# A minibinder at the strand edge of a RidA family protein

The target is a bacterial member of the RidA protein family. Its binding site is the edge of a β-strand, together with the loops on either side.

Target sequence: MGLEDEIVQAFENVERTLATAGATWRDVIAVTSYHVPGSADFIGEVHNRVMAEQFRRRMGDRGTIWIEIGVPALGAPKMRVEIRVTAIIGRDD

Starting design, a minibinder of 92 residues: GPRFTLTIRMRITLRNKDGEEATVPVNVHIFLWEEPSEEEIEEIAELLIEKIGDELRELFGDEDAEVEVEFEIELSDDEGKRRFPSRRRKVR

In silico complex, binder last:
Amino acid sequence: MGLEDEIVQAFENVERTLATAGATWRDVIAVTSYHVPGSADFIGEVHNRVMAEQFRRRMGDRGTIWIEIGVPALGAPKMRVEIRVTAIIGRDD
Amino acid sequence: GPRFTLTIRMRITLRNKDGEEATVPVNVHIFLWEEPSEEEIEEIAELLIEKIGDELRELFGDEDAEVEVEFEIELSDDEGKRRFPSRRRKVR
Repeated sequence: MGLEDEIVQAFENVERTLATAGATWRDVIAVTSYHVPGSADFIGEVHNRVMAEQFRRRMGDRGTIWIEIGVPALGAPKMRVEIRVTAIIGRDD
Repeated sequence: GPRFTLTIRMRITLRNKDGEEATVPVNVHIFLWEEPSEEEIEEIAELLIEKIGDELRELFGDEDAEVEVEFEIELSDDEGKRRFPSRRRKVR
């Protein structure tokens, strides 16, 4: 699986997790993503580009914050991206 | 979507008492409907640097690590970009 496909899959996984709580990407107010970069000095062009493309497709019009962090490794040997989100459930309350 | 993006690009160095170092790239992107003032930008940067510095100490398992941040702030919209001078700061 190429890096671009891995990133897209990570977004789809988050979408499925959000759905189990009755939420969508439009309910997300904060994102933290962890990246195994191609260079130790910065995260990398593919990571940045594909993440931004996916955000534009999925996020609503609310203001949000995205923190991206370069790490040497993740929880699985070939894993290169992990995405955590914070969503507001019941925003109409 | 929101008209403005406030970007804070960081290189965060953690150093233990043995002098061993790790440098972590961190980029923060904040999507805003209204243009923040320079005072608001400075306040946001300070809060994020402290918070992320503390979180990296926890992630690397060294609550006492010396943390230094080199960072650059950029505010952009559809028409252009505005950059602020690069700065360094210790987090304690």

All structures here are predicted, and the binding outcomes are computed from them rather than measured.

At the start, the binder's second strand pairs with the target through backbone hydrogen bonds: binder Pro25, Asn27, His29 and Phe31 meet target Gly70, Glu68, Trp66 and Thr64, respectively. Each step makes one swap in the baseline, the best design so far, and is compared with it.

## Along the paired strand

Swapping in P25L is predicted to leave the design a far weaker binder, and proline stays. Binder Pro25 nestles against target Asp41, Phe42, Ile43 and Gly70. Leucine keeps the loop contacts and the backbone bond to Gly70 but no longer packs against that glycine, and binder Ile52 loses its contact with target Ile67. The compact proline ring may seat the strand in a way that a longer side chain cannot.

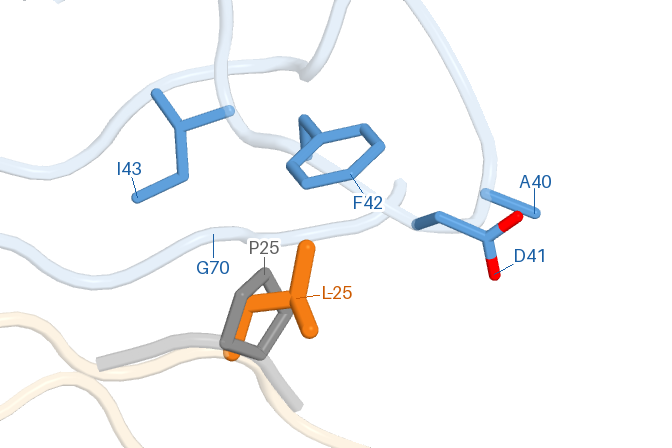
P25L, with the old side chain in gray, the new one in orange, and target Ala40, Asp41, Phe42, Ile43 and Gly70 in blue. These views use one predicted model apiece and draw its polar contacts as dashes; the text goes by what most predictions agree on, which may be fewer bonds.

As a result of V24Y, predicted affinity is neither gained nor lost, so the baseline stands. Binder Val24 only grazes target Ile69 and Gly70, and tyrosine is just as loosely placed beside Gly70, Val71 and Pro72. Elsewhere, target Asp61 gains a contact with binder Pro2 and loses its hydrogen bond from binder Trp33.

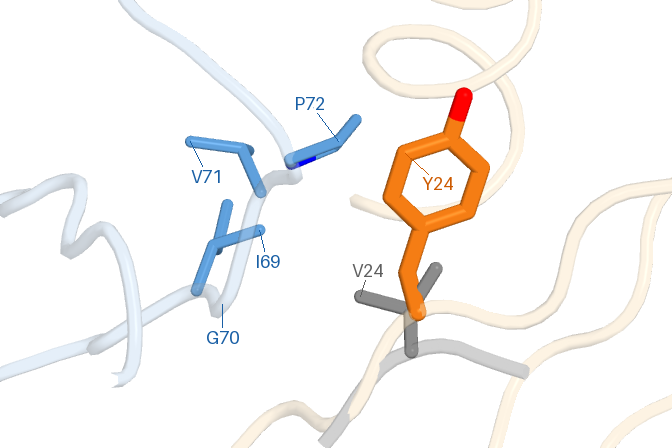
V24Y beside target Ile69, Gly70, Val71 and Pro72.

F31P seems, in the prediction, to enhance affinity, and it enters the baseline. Binder Phe31 lies against target Thr64 and Trp66. Proline, which has no amide hydrogen, gives up the backbone bond to Thr64 and rests on Thr64 and Ile65. Binder Pro2 now meets target Arg62, while binder Val28 and Ile30 lose contact with Ile65 and binder Trp33 loses its bond to the target's Asp61 backbone. The gain despite these losses suggests that proline's restricted backbone suits this end of the strand.

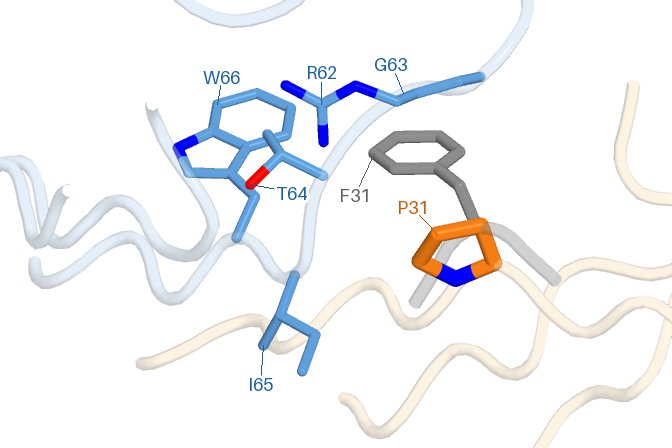
F31P with the target segment from Arg62 to Trp66.

## The helix and the strand beside it

The I52M substitution is computed to be neutral for affinity and is not kept. In this baseline Ile52, on the binder's first helix, only brushes target Ile67. Methionine reaches both Ile67 and Ile69, but the wider contact brings no evident benefit.

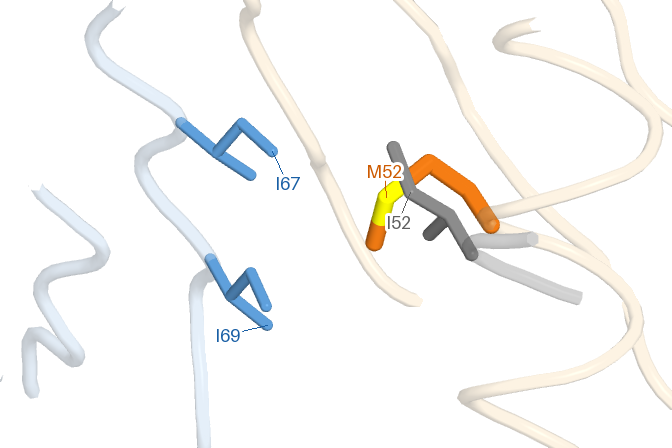
I52M opposite target Ile67 and Ile69.

With P25W, binding is expected to decrease relative to the baseline, and the swap is dropped. Binder Pro25 here sits against target Ala40 and Gly70. Tryptophan preserves the backbone bond to Gly70 but trades that packing for contact with target Asp41 and a hydrogen bond to its backbone. Like leucine, it loses the close fit against Gly70, which may matter more than the new bond.

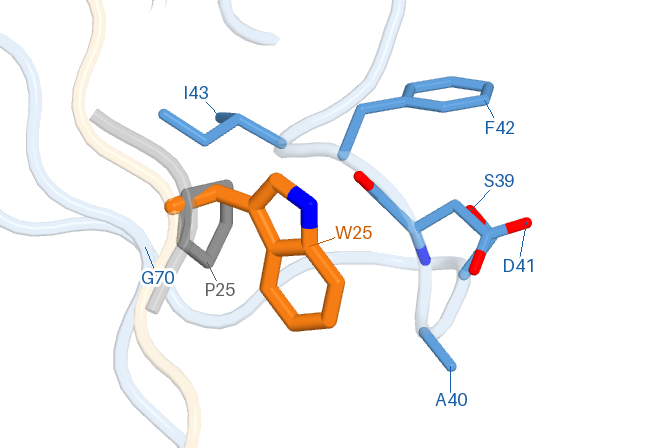
P25W with target Gly70 and the stretch from Ser39 to Ile43.

H29F strengthens predicted binding and is carried forward. Binder His29 touches target Trp66 and Glu68 and hydrogen-bonds to the glutamate. Phenylalanine keeps only the packing and backbone bond with Trp66, and binder Asn27 also stops packing against Glu68. A plausible reading is that a nonpolar ring is the better partner for the indole, while the lost hydrogen bond, in competition with water, was worth little.

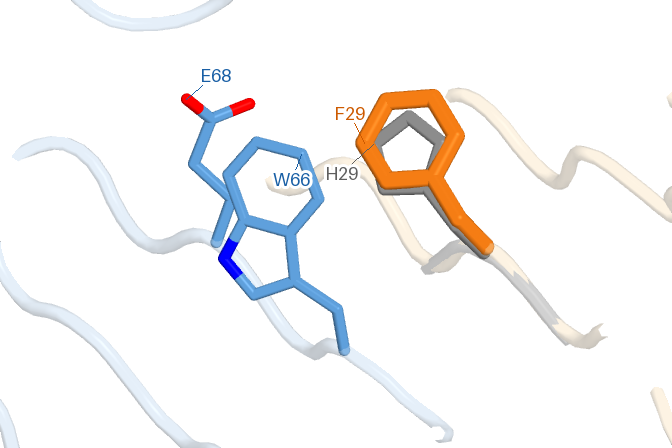
H29F next to target Trp66 and Glu68.

## Loops and the rim of the site

Swapping in W33Y is predicted to leave an equally good binder, and the baseline keeps tryptophan. Trp33, in the binder loop after the paired strand, leans on target Arg62, whereas tyrosine finds no lasting contact. The contacts do not explain why this loss is tolerated.

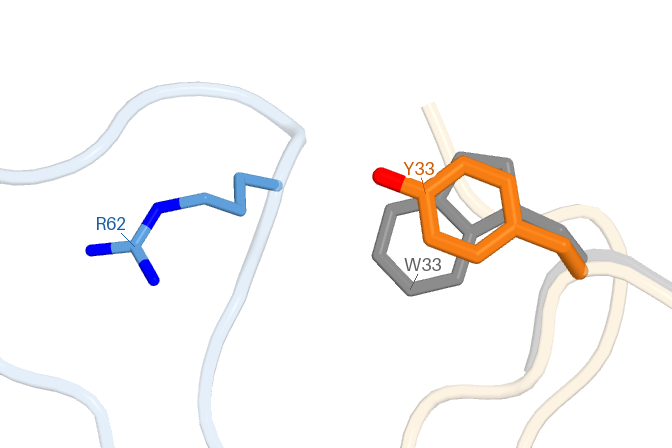
W33Y near target Arg62.

As a result of G1S, modelled affinity neither rises nor falls, and glycine stays. Either residue at the binder's amino terminus only skims target Asp61, so the added hydroxyl appears to have little to do.

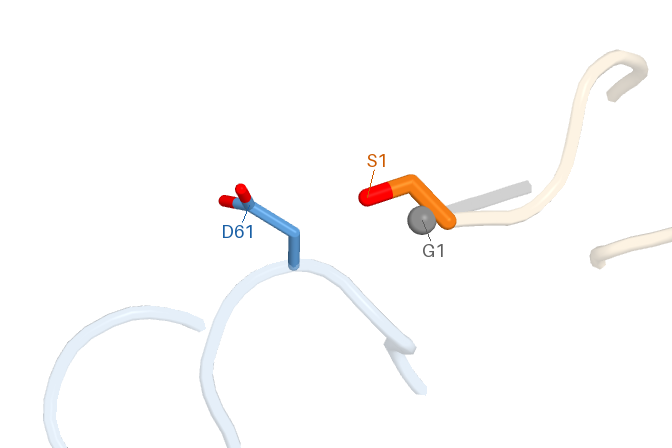
G1S near target Asp61.

L59M seems to leave predicted affinity intact and is not adopted. Leu59, on the binder's first helix, makes glancing contact with target Tyr34 and Val71. Methionine settles against Tyr34, a common pairing of sulfur with an aromatic ring, though here without apparent advantage.

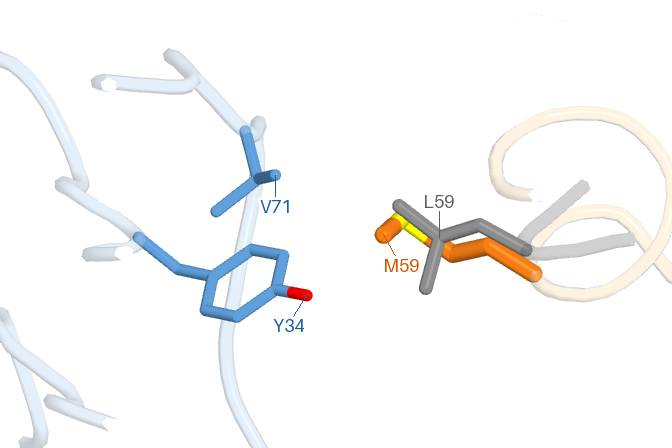
L59M with target Tyr34 and Val71.

The T23V substitution is neutral for computed affinity, and threonine remains. Binder Thr23, early in the second strand, is scarcely in reach of target Ala40. Replacing its hydroxyl with a methyl group leaves that contact just as faint.

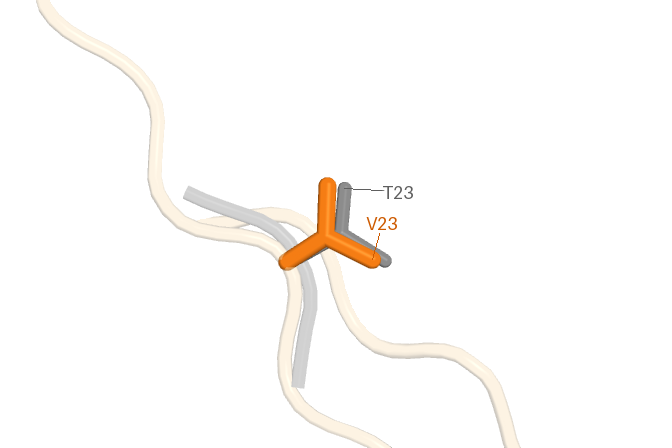
T23V, with no target residue close enough to be drawn.

With E72D, binding is expected to stay level with the baseline, which is retained. The position lies on the binder's third strand, where neither glutamate nor the shorter aspartate engages the target consistently.

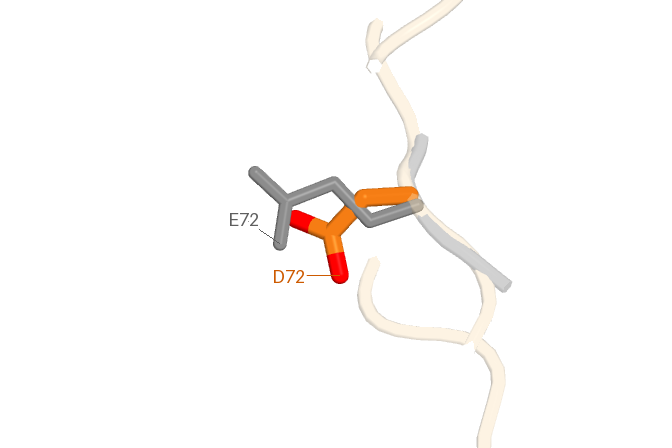
E72D, with no target residue within drawing range.

## Around the target's Asp61 to Ile67 segment

P31F, a return to the starting residue, weakens predicted binding and is discarded. Phenylalanine restores the backbone bond to target Thr64 and packs against Trp66, in place of proline's contacts with Thr64 and Ile65. Binder Val28 regains target Ile65, binder Trp33 moves from target Arg62 to Asp61, and binder Pro2 also leaves Arg62. The preference for proline thus holds with either histidine or phenylalanine at binder position 29.

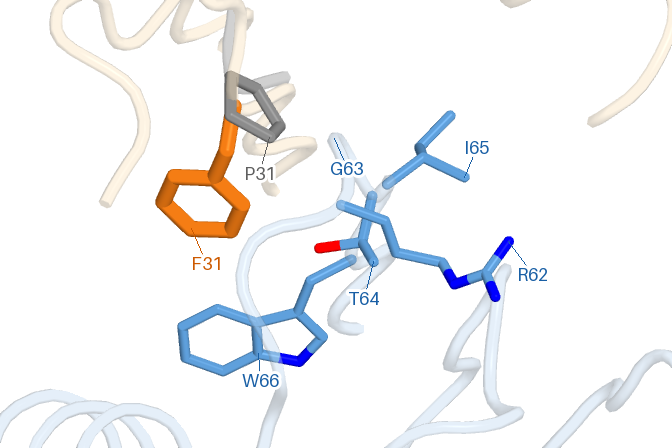
P31F with target Arg62, Gly63, Thr64, Ile65 and Trp66.

Swapping in I52A is predicted to leave a weaker binder, so isoleucine stays. In the current baseline binder Ile52 rests on target Ile67, and alanine is too short to hold any contact. The helix probably needs enough nonpolar bulk here to cover that side chain.

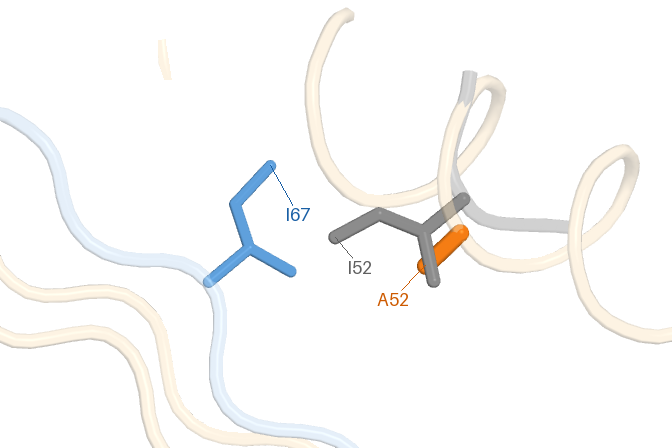
I52A opposite target Ile67.

As a result of P2A, predicted affinity is lost, and the swap is set aside. Binder Pro2 lies against target Arg62, while alanine merely grazes Asp61. Binder Trp33 also parts from Arg62, which suggests that the proline helps to organize a small cluster around the arginine.

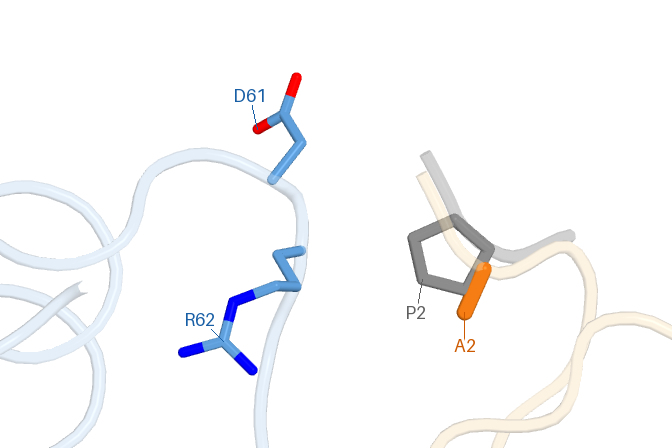
P2A with target Asp61 and Arg62.

W33E seems to diminish modelled affinity and is not kept. Glutamate loses the contact of binder Trp33 with target Arg62 and forms no steady salt bridge in its place. Tyrosine loses the same contact without penalty, so that loss alone is not the explanation. The cost may come from removing an aromatic ring, or from placing a negative charge near target Asp61.

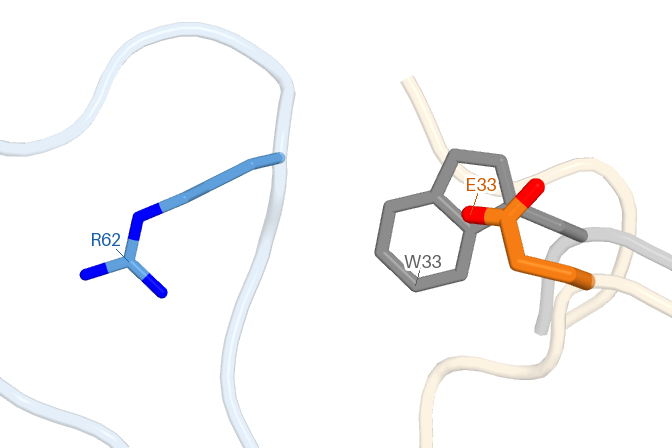
W33E near target Arg62.

## The helix face

The L59K substitution is predicted to be neutral for affinity, and leucine remains. Where binder Leu59 lightly touches target Tyr34 and Val71, lysine lies against Tyr34 and forms a salt bridge with target Glu82. The cost of drawing charged groups out of water may cancel what the pair provides.

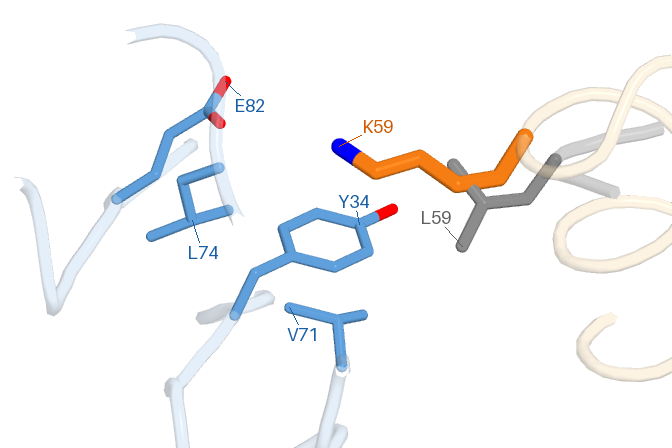
L59K among target Tyr34, Val71, Leu74 and Glu82.

With I52V, binding is expected to stay level, and the baseline is unchanged. Valine, one carbon smaller than binder Ile52, only just reaches target Ile67, but neighboring binder Lys51 now packs there. That compensation, absent with alanine, may be why this smaller trim is tolerated.

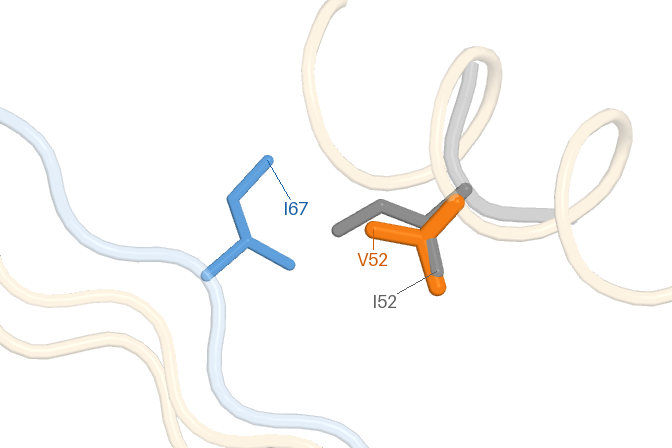
I52V opposite target Ile67.

I52M, tried now with binder Phe29 in place, leaves predicted binding unchanged and is not adopted. Isoleucine contacts target Ile67, and methionine again spans Ile67 and Ile69. Its extra reach may be offset by the cost of ordering a more flexible side chain.

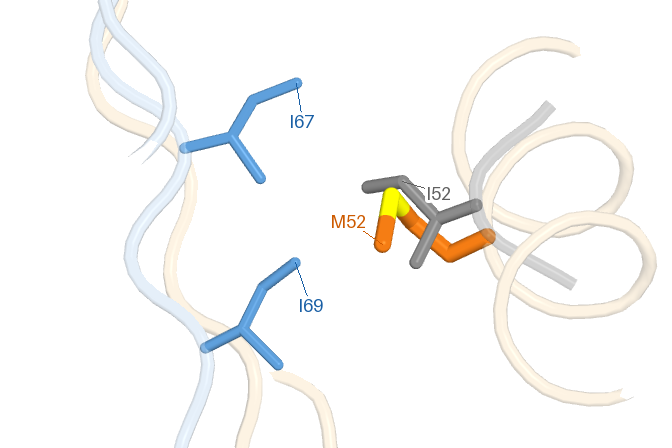
I52M with target Ile67 and Ile69.

## The strand beside target Thr64

Swapping in P31S is predicted to leave a far weaker binder, and proline is retained. Serine makes the backbone bond to target Thr64 and touches Gly63, but lacks proline's packing against Thr64 and Ile65. Binder Val28 picks up Ile65, while binder Trp33 loses target Arg62. Serine and phenylalanine both make the hydrogen bond and both fall short, which points to proline's shape and rigidity as the more valuable features.

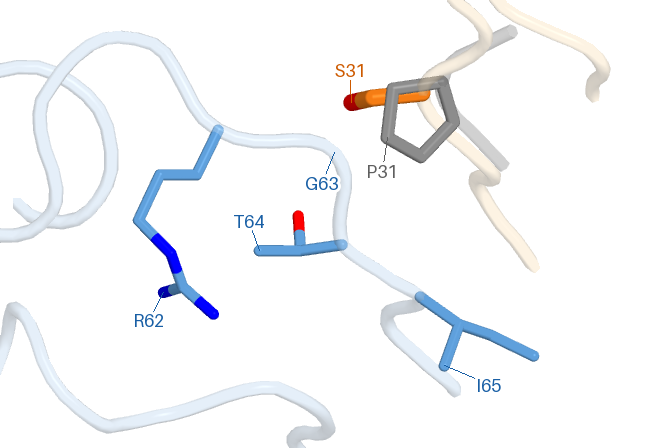
P31S with target Arg62, Gly63, Thr64 and Ile65.

## The interface as a whole

The best design carries H29F/F31P and is predicted to bind far better than the starting design, with a confidently modelled interface.

Final sequence: GPRFTLTIRMRITLRNKDGEEATVPVNVFIPLWEEPSEEEIEEIAELLIEKIGDELRELFGDEDAEVEVEFEIELSDDEGKRRFPSRRRKVR

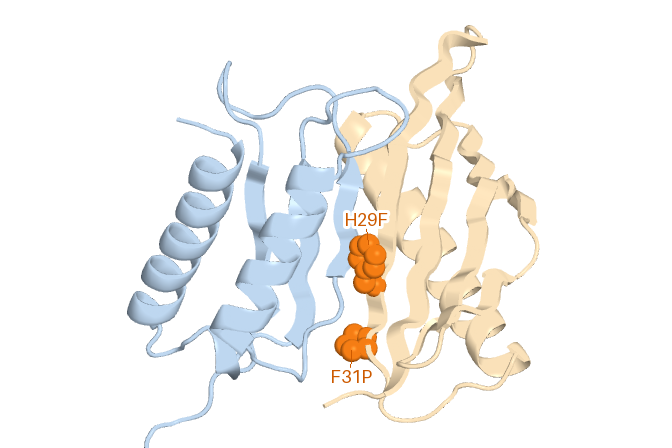
The whole final complex, with the target in pale blue, the binder in pale orange and the side chains changed by H29F/F31P as orange spheres.

The predictions favor a binder strand whose backbone pairs with target Gly70, Glu68 and Trp66 through binder positions 25, 27 and 29. Between these, binder Val26, Val28 and Ile30 cover target Ile69, Ile67 and Ile65, and binder Asn27 adds a further hydrogen bond to Glu68, although no step tests those side chains. Proline is favored at binder position 25, against target Gly70 and the Asp41 loop, and at position 31, against target Thr64 and Ile65. At binder position 29, a nonpolar aromatic ring suits target Trp66 better than histidine does.

Around the strand, the predictions favor binder Pro2 beside target Arg62, an aromatic residue at binder position 33, and a hydrophobic side chain at least as large as valine at binder position 52, facing target Ile67. They argue against leucine or tryptophan at binder position 25, serine or phenylalanine at 31, glutamate at 33, and alanine at 2 or 52. The swaps tried at binder positions 1, 23, 24, 59 and 72 make little difference. On this surface, predicted affinity gains more from well-fitted nonpolar rings than from an added hydrogen bond or salt bridge.